# Mutations in a nanobody directed at a bacterial DNA polymerase beta domain

The starting design is a 119-residue nanobody that the model cannot place with confidence on its target, the DNA polymerase beta domain region of a bacterial protein. All structures and outcomes described here are predictions rather than measurements, and real binding may differ.

Target sequence: MLDLSPTEQAEIREILARILPEKTEAWVFGSRATSRARRFSDLDLLIRADAPLSFGMLAELEEAFSESDLPFRVDVVDAHRISDEFRAHITAELQHFPVNAGGR

Starting nanobody: EVQLVESGGGLVQPGGSLTLSCAASGFSISIYLIAWYRQAPGKKRELVAGITADGKGEYMDSVKGRFTISRDNAKNSVYLQMNSLRAEDTAVYYCATKYPRGPDVERVWGQGTLVTVSS

Computed backbone of the complex, before any changes:
Amino acid sequence: MLDLSPTEQAEIREILARILPEKTEAWVFGSRATSRARRFSDLDLLIRADAPLSFGMLAELEEAFSESDLPFRVDVVDAHRISDEFRAHITAELQHFPVNAGGR
Amino acid sequence: EVQLVESGGGLVQPGGSLTLSCAASGFSISIYLIAWYRQAPGKKRELVAGITADGKGEYMDSVKGRFTISRDNAKNSVYLQMNSLRAEDTAVYYCATKYPRGPDVERVWGQGTLVTVSS
């Protein structure tokens, strides 16, 4: 169960859908995926598109999240840029976060 | 304990060069992406460059062609070579990584190193 309110989830989903390519998948990991978050703990998102996200797109995401109404920072990790060892470390904790609700 | 420590900042004239270092302790950088961020007074911290575990460097457009990121796993360090420095590059520079601790993942930041480009 994700440690995010419905309003927070909707805002995160809107930002991801606006900036990320279609067919992009997202997961939450870290403290908000394991019910250990404090109110202002960072949100950690793992993102997977068909190809690595450009640094410009990552910066656009960071700017959008920083200008949002969310009370915490959102850190975005590109699945194409992590080592196999790091991926294995977080895999048991991943919780899917639907990005393309509504089919686009 | 897990730490990143930046060094190499200083005062340079426009057009000058500096090399920043990011030394890690308490863990091996060999499997981690390391990124450089910078924060100018009154501005948000912004991504500058990053280097993957495999050694692939990527850059924001504002620094592309002027900055080069590299890693030396044997020295447990990452470097940022900054050339053709401009006044807008003035900032505190930080290195960062994401480090797993059991079920949690934490962003680890260094304390920062100040780069001043005087006009």

Residues are numbered sequentially along each chain, not by an antibody scheme. Every mutation is in the nanobody, and each mutant is built on and compared with the reference, the best design so far.

## I31T

I31T, in CDR1, leaves the design about as likely to bind, by the model. Threonine keeps the branched shape of isoleucine but is smaller and carries a hydroxyl. Neither version has a reliable position on the target, so their contacts cannot be compared. The starting design remains the reference.

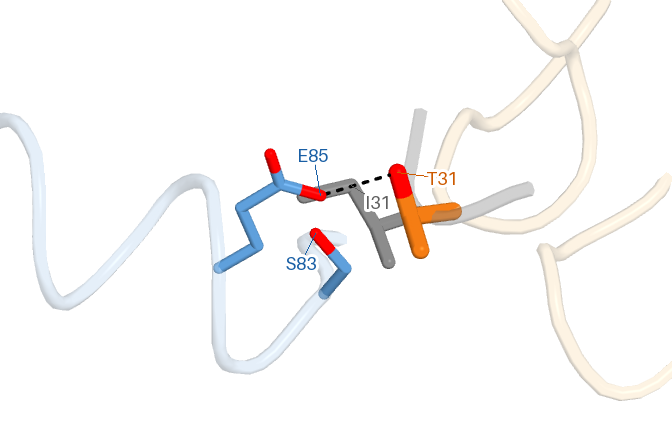
I31T with target S83 and E85, showing the old side chain in gray, the new one in orange and target residues in blue. The close-ups each come from a single predicted structure, whose polar contacts are dashed; the text goes by what most predictions agree on, which may be fewer bonds.

## P103H

With P103H, in CDR3, the predicted chance of binding is essentially unchanged. Histidine frees the backbone from proline's constraint and adds a polar ring, but the placement of the nanobody stays uncertain, and the mutation is not kept.

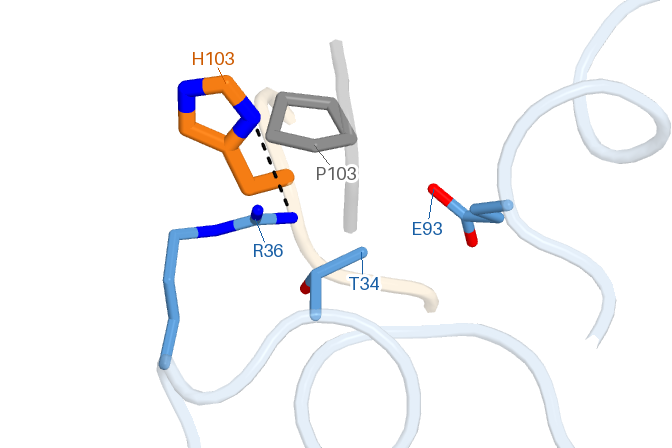
P103H with target T34, R36 and E93.

## G50M

G50M, in CDR2, makes the design more likely to bind, by the model, and this mutant becomes the reference. The nanobody now takes a defined position, with M50 lying against target F55, L58 and R81. Glycine has no side chain to offer here, whereas methionine plausibly fills the space beside two hydrophobic residues and the aliphatic stem of the arginine.

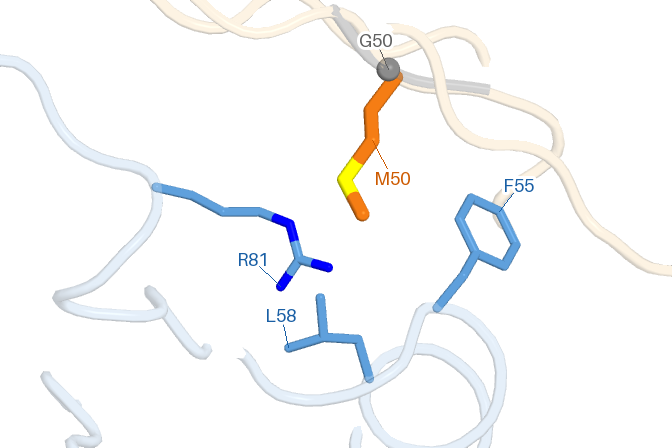
G50M with target F55, L58 and R81.

## K98V

The CDR3 mutant K98V is predicted to be less likely to bind and is set aside. In the reference, K98 forms salt bridges with target D44 and D75 and rests against D75 and F86. Valine retains only the F86 contact. A short, nonpolar side chain appears to be a poor partner for this acidic part of the target.

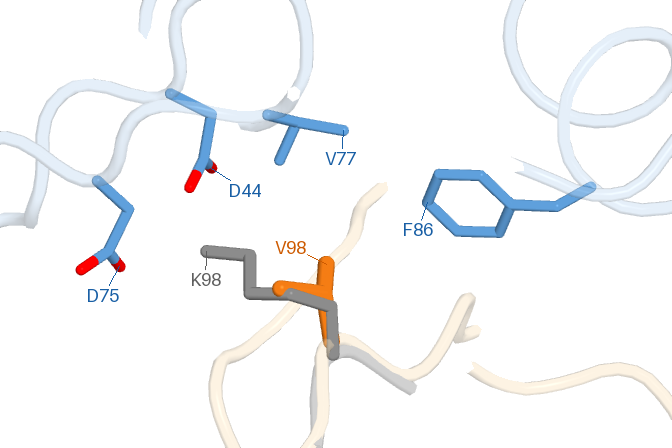
K98V with target D44, D75, V77 and F86.

## M50I

M50I makes little difference to the modelled likelihood of binding, so methionine stays. Isoleucine still meets target F55 and R81 but does not reach L58. In the nanobody framework, K44 gains a contact with target E63, while Y37 loses its hydrogen bond to target E62. Either hydrophobic side chain seems adequate in this background.

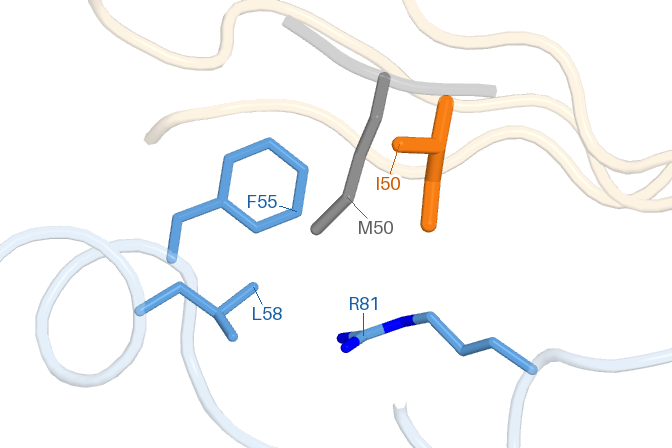
M50I with target F55, L58 and R81.

## P100W

By the model, P100W in CDR3 yields a design more likely to bind, and it joins M50 in the reference. Proline touches target F86 and H89. Tryptophan lies along the same helical stretch, against H89, I90 and E93, and forms a hydrogen bond with H89. Its broad ring probably helps by covering more of this surface. The gain comes despite the loss of the hydrogen bond between nanobody Y37 and target E62.

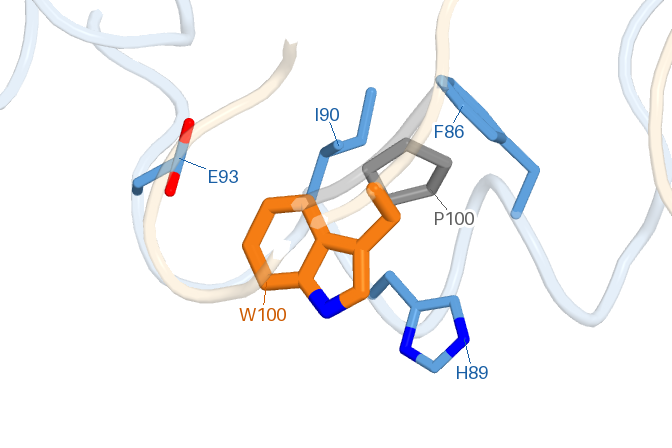
P100W with target F86, H89, I90 and E93.

## W100F

The W100F mutant is computed to be about as likely to bind as the reference, which keeps its tryptophan. Phenylalanine contacts target F86, H89 and I90, giving up E93 and the hydrogen bond to H89, while nanobody Y37 again bonds to and rests against target E62. This suggests that a hydrophobic aromatic face matters more at position 100 than the hydrogen bond does.

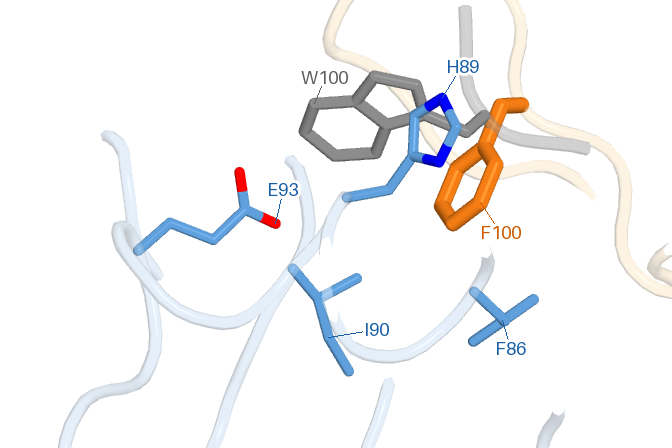
W100F with target F86, H89, I90 and E93.

## D104L

D104L, in CDR3, has no appreciable effect on predicted binding and is not carried forward. The aspartate's salt bridge with target R36 disappears, and leucine only grazes target H89. Nanobody Y32, W100 and P103 lose contacts with target F86, I90 and R36, respectively, while nanobody Y37 and K44 gain contacts with target E62 and E67. The salt bridge appears dispensable, although these shifts may offset one another.

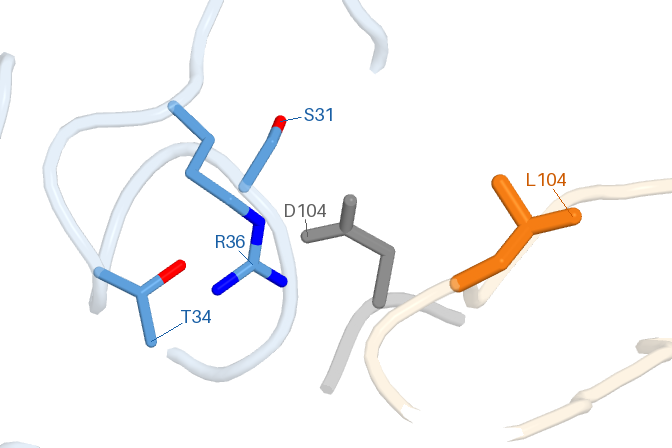
D104L with target S31, T34 and R36.

## L33G

Binding becomes less likely, by the model, with L33G in CDR1, so leucine is retained. L33 lies against target R81, whereas glycine makes no consistent contact with the target. The lost packing is the simplest explanation, though a more flexible backbone could also contribute.

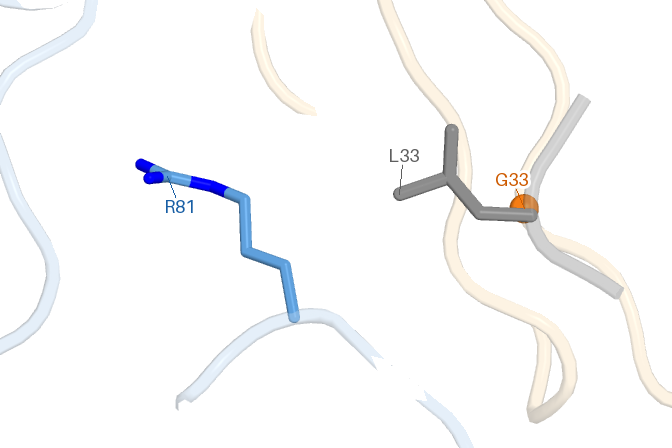
L33G with target R81.

## Y32W

Y32W, in CDR1, makes the design far less likely to bind, by the model, and is discarded. Both rings contact target F86, but the mutant loses the backbone hydrogen bond from neighbouring I31 to target S83. Nanobody D104 also switches its salt bridge from target R36 to R38, and Y37 engages target E62. The bulkier indole may displace CDR1 from its seat on the target.

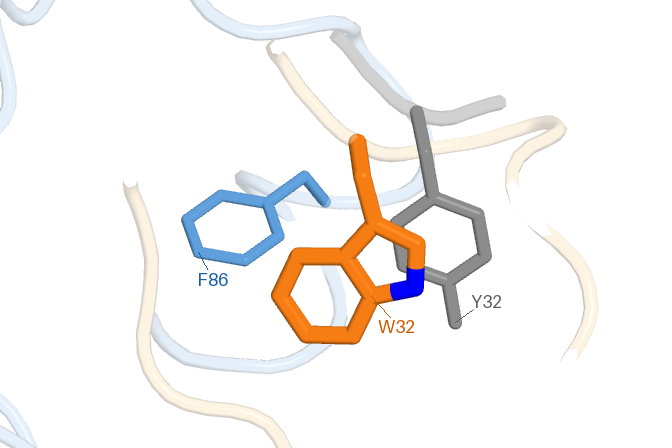
Y32W with target F86.

## W100H

The model finds W100H less likely to bind, and tryptophan stays. Histidine touches target F86 and H89 but reaches neither I90 nor E93, and it lacks the hydrogen bond to H89. Elsewhere, nanobody T52 loses contact with target R81, while Y37 and the G102 backbone gain hydrogen bonds to target E62 and H89, respectively. Together with the proline and phenylalanine results, this suggests that the site prefers a large, hydrophobic aromatic ring to a smaller or more polar one.

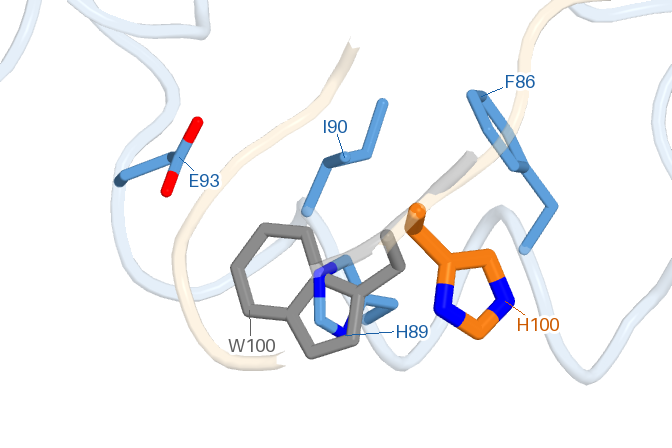
W100H with target F86, H89, I90 and E93.

## Y32M

Y32M lowers the predicted likelihood of binding and is not kept. Methionine preserves the contact with target F86, and nanobody Y37 and K44 add contacts with target E62 and E67, so the contacts do not explain the decline. Since a larger ring and a flexible chain both fare worse, the particular shape of tyrosine may be what suits this position.

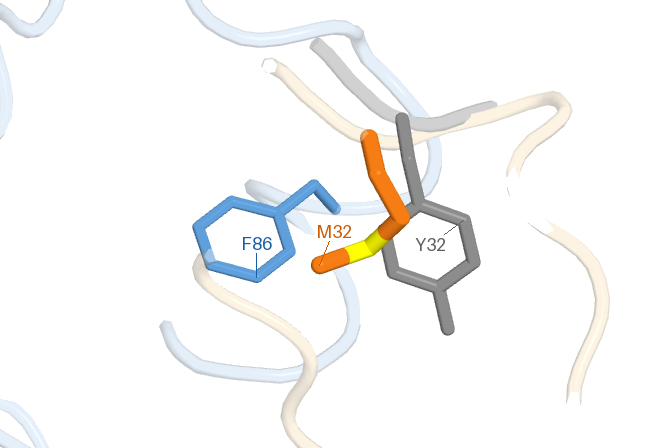
Y32M with target F86.

## D104W

With D104W, the design is about as likely to bind as before, by the model, and the reference is unchanged. Tryptophan trades the salt bridge with target R36 for a contact with target G30, and nanobody Y37 regains its hydrogen bond to target E62. Acidic, aliphatic and aromatic residues thus fare alike at position 104, which appears permissive.

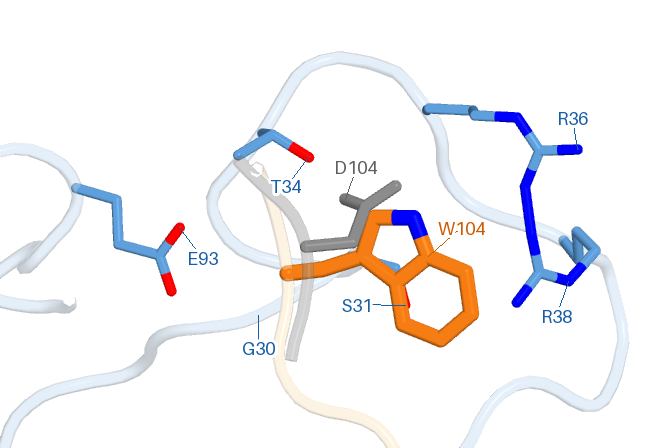
D104W with target G30, S31, T34, R36, R38 and E93.

## T52I

The CDR2 mutant T52I is less likely to bind, by the model, so threonine remains. Both side chains sit against target R81, and the contacts offer no explanation for the difference. The smaller size or the hydroxyl of threonine may be better suited to the surroundings of a charged arginine.

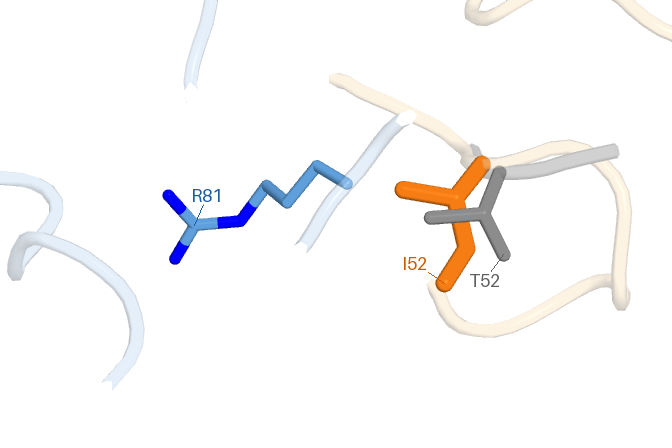
T52I with target R81.

## K98N

Predicted binding holds roughly level with K98N, and lysine is retained. In the present reference, K98 only brushes target D75, V77 and F86, and asparagine does the same. Nanobody Y37 and R107 gain contacts with target E62 and D75, while W100 loses its contact with target I90. Set beside K98V, this suggests that polarity may suffice without a positive charge. Valine, however, was tested in an earlier reference in which the lysine formed salt bridges, so the comparison is imperfect.

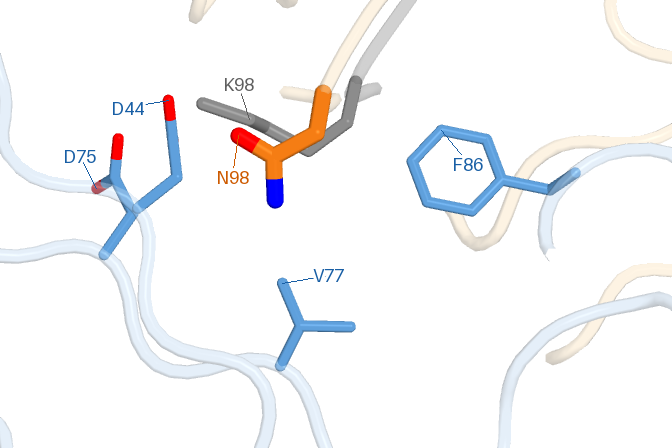
K98N with target D44, D75, V77 and F86.

## L33P

L33P leaves the design less likely to bind, by the model, and is dropped. Proline makes only a glancing contact with target R81, and nanobody T52 loses its contact with that residue. As with glycine, reduced packing around the arginine is a plausible cause, although both substitutions could also disturb the backbone.

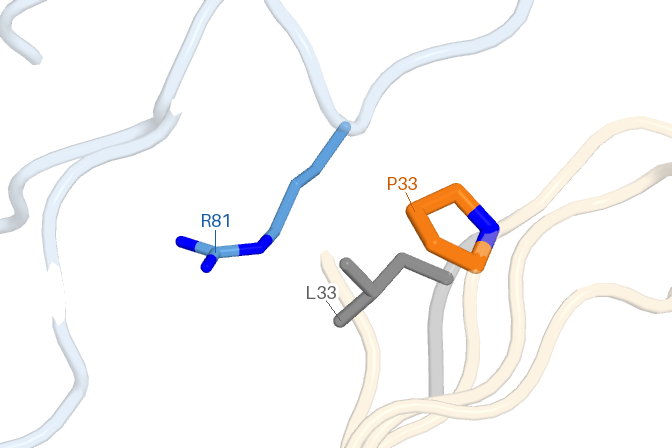
L33P with target R81.

## M50I in the W100 background

Introduced into the reference carrying W100, M50I makes binding more likely, by the model, and the mutant becomes the new reference. Methionine and isoleucine both contact target F55 and R81, so the contacts alone do not account for the gain. The same mutation was neutral alongside P100, when methionine also reached target L58. Here there is no such contact to lose, which may let the more rigid isoleucine show an advantage.

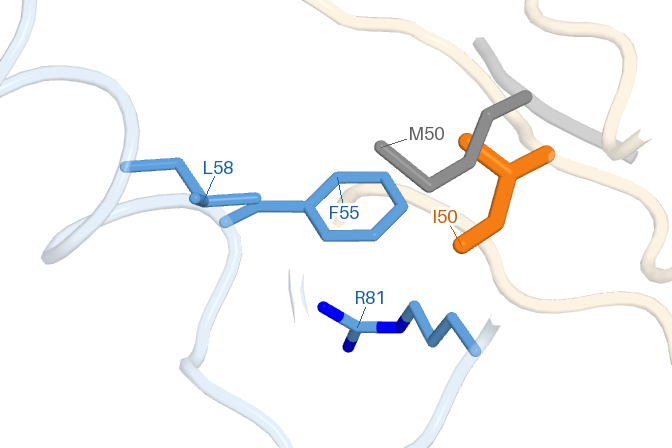
M50I in the W100 background, with target F55, L58 and R81.

## E58D

E58D, in CDR2, leaves the computed chance of binding much the same, and glutamate stays. The shorter aspartate preserves both the contact with target F55 and the salt bridge with target R81. Nanobody Y37 engages target E62 and K98 gains a salt bridge with target D44, while K98 and D104 lose hydrogen bonds to the backbones of target V76 and S31. Either acid seems to serve at position 58.

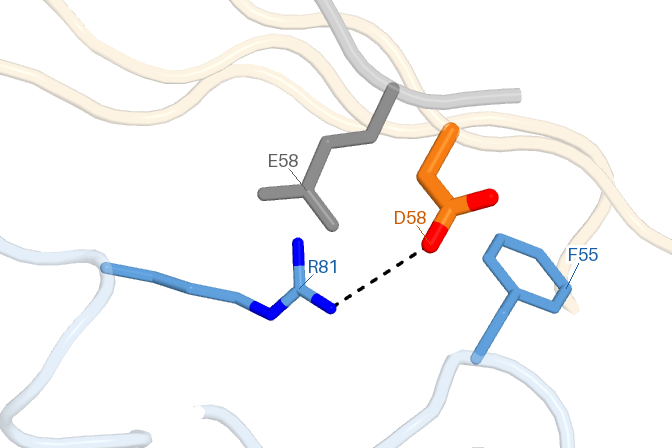
E58D with target F55 and R81.

## G50I+P100W

The best design overall differs from the start by G50I+P100W. It is far more likely to bind than the starting nanobody, by the model, although its interface is predicted with only moderate confidence.

Final nanobody: EVQLVESGGGLVQPGGSLTLSCAASGFSISIYLIAWYRQAPGKKRELVAIITADGKGEYMDSVKGRFTISRDNAKNSVYLQMNSLRAEDTAVYYCATKYWRGPDVERVWGQGTLVTVSS

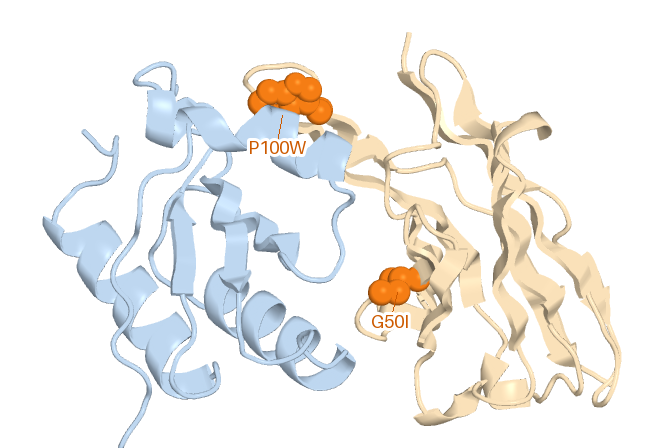
The whole final complex, with the target in pale blue, the nanobody in pale orange and the side chains of I50 and W100 as orange spheres.

## What the target asks of a binder

The predictions favor a binder that covers two patches. The first centres on target F55 and R81. Nanobody I50 contacts both, L47 and M60 lie against the phenylalanine, L33 and T52 flank the arginine, and E58 touches the former while forming a salt bridge with the latter. The preferred arrangement is a hydrophobic side chain at position 50, with isoleucine ahead of methionine once W100 is present, together with leucine at 33 and threonine at 52. Either acidic residue is accepted at 58.

The second patch is the helical surface bearing target F86, H89, I90 and E93. It favors a large hydrophobic aromatic residue, tryptophan or phenylalanine, at nanobody position 100, and tyrosine at 32. Nanobody V105 adds contacts with target F29 and F86, and the backbone of I31 bonds to target S83. Nearby, target D75 meets nanobody K98 and pairs with R107, and a polar residue appears preferable at 98.

Position 104 tolerates varied chemistry, and the hydrogen bond from nanobody Y37 to target E62 comes and goes without tracking the outcome. The predictions argue against glycine at 50, glycine or proline at 33, isoleucine at 52, valine at 98, proline or histidine at 100, and methionine or, above all, tryptophan at 32.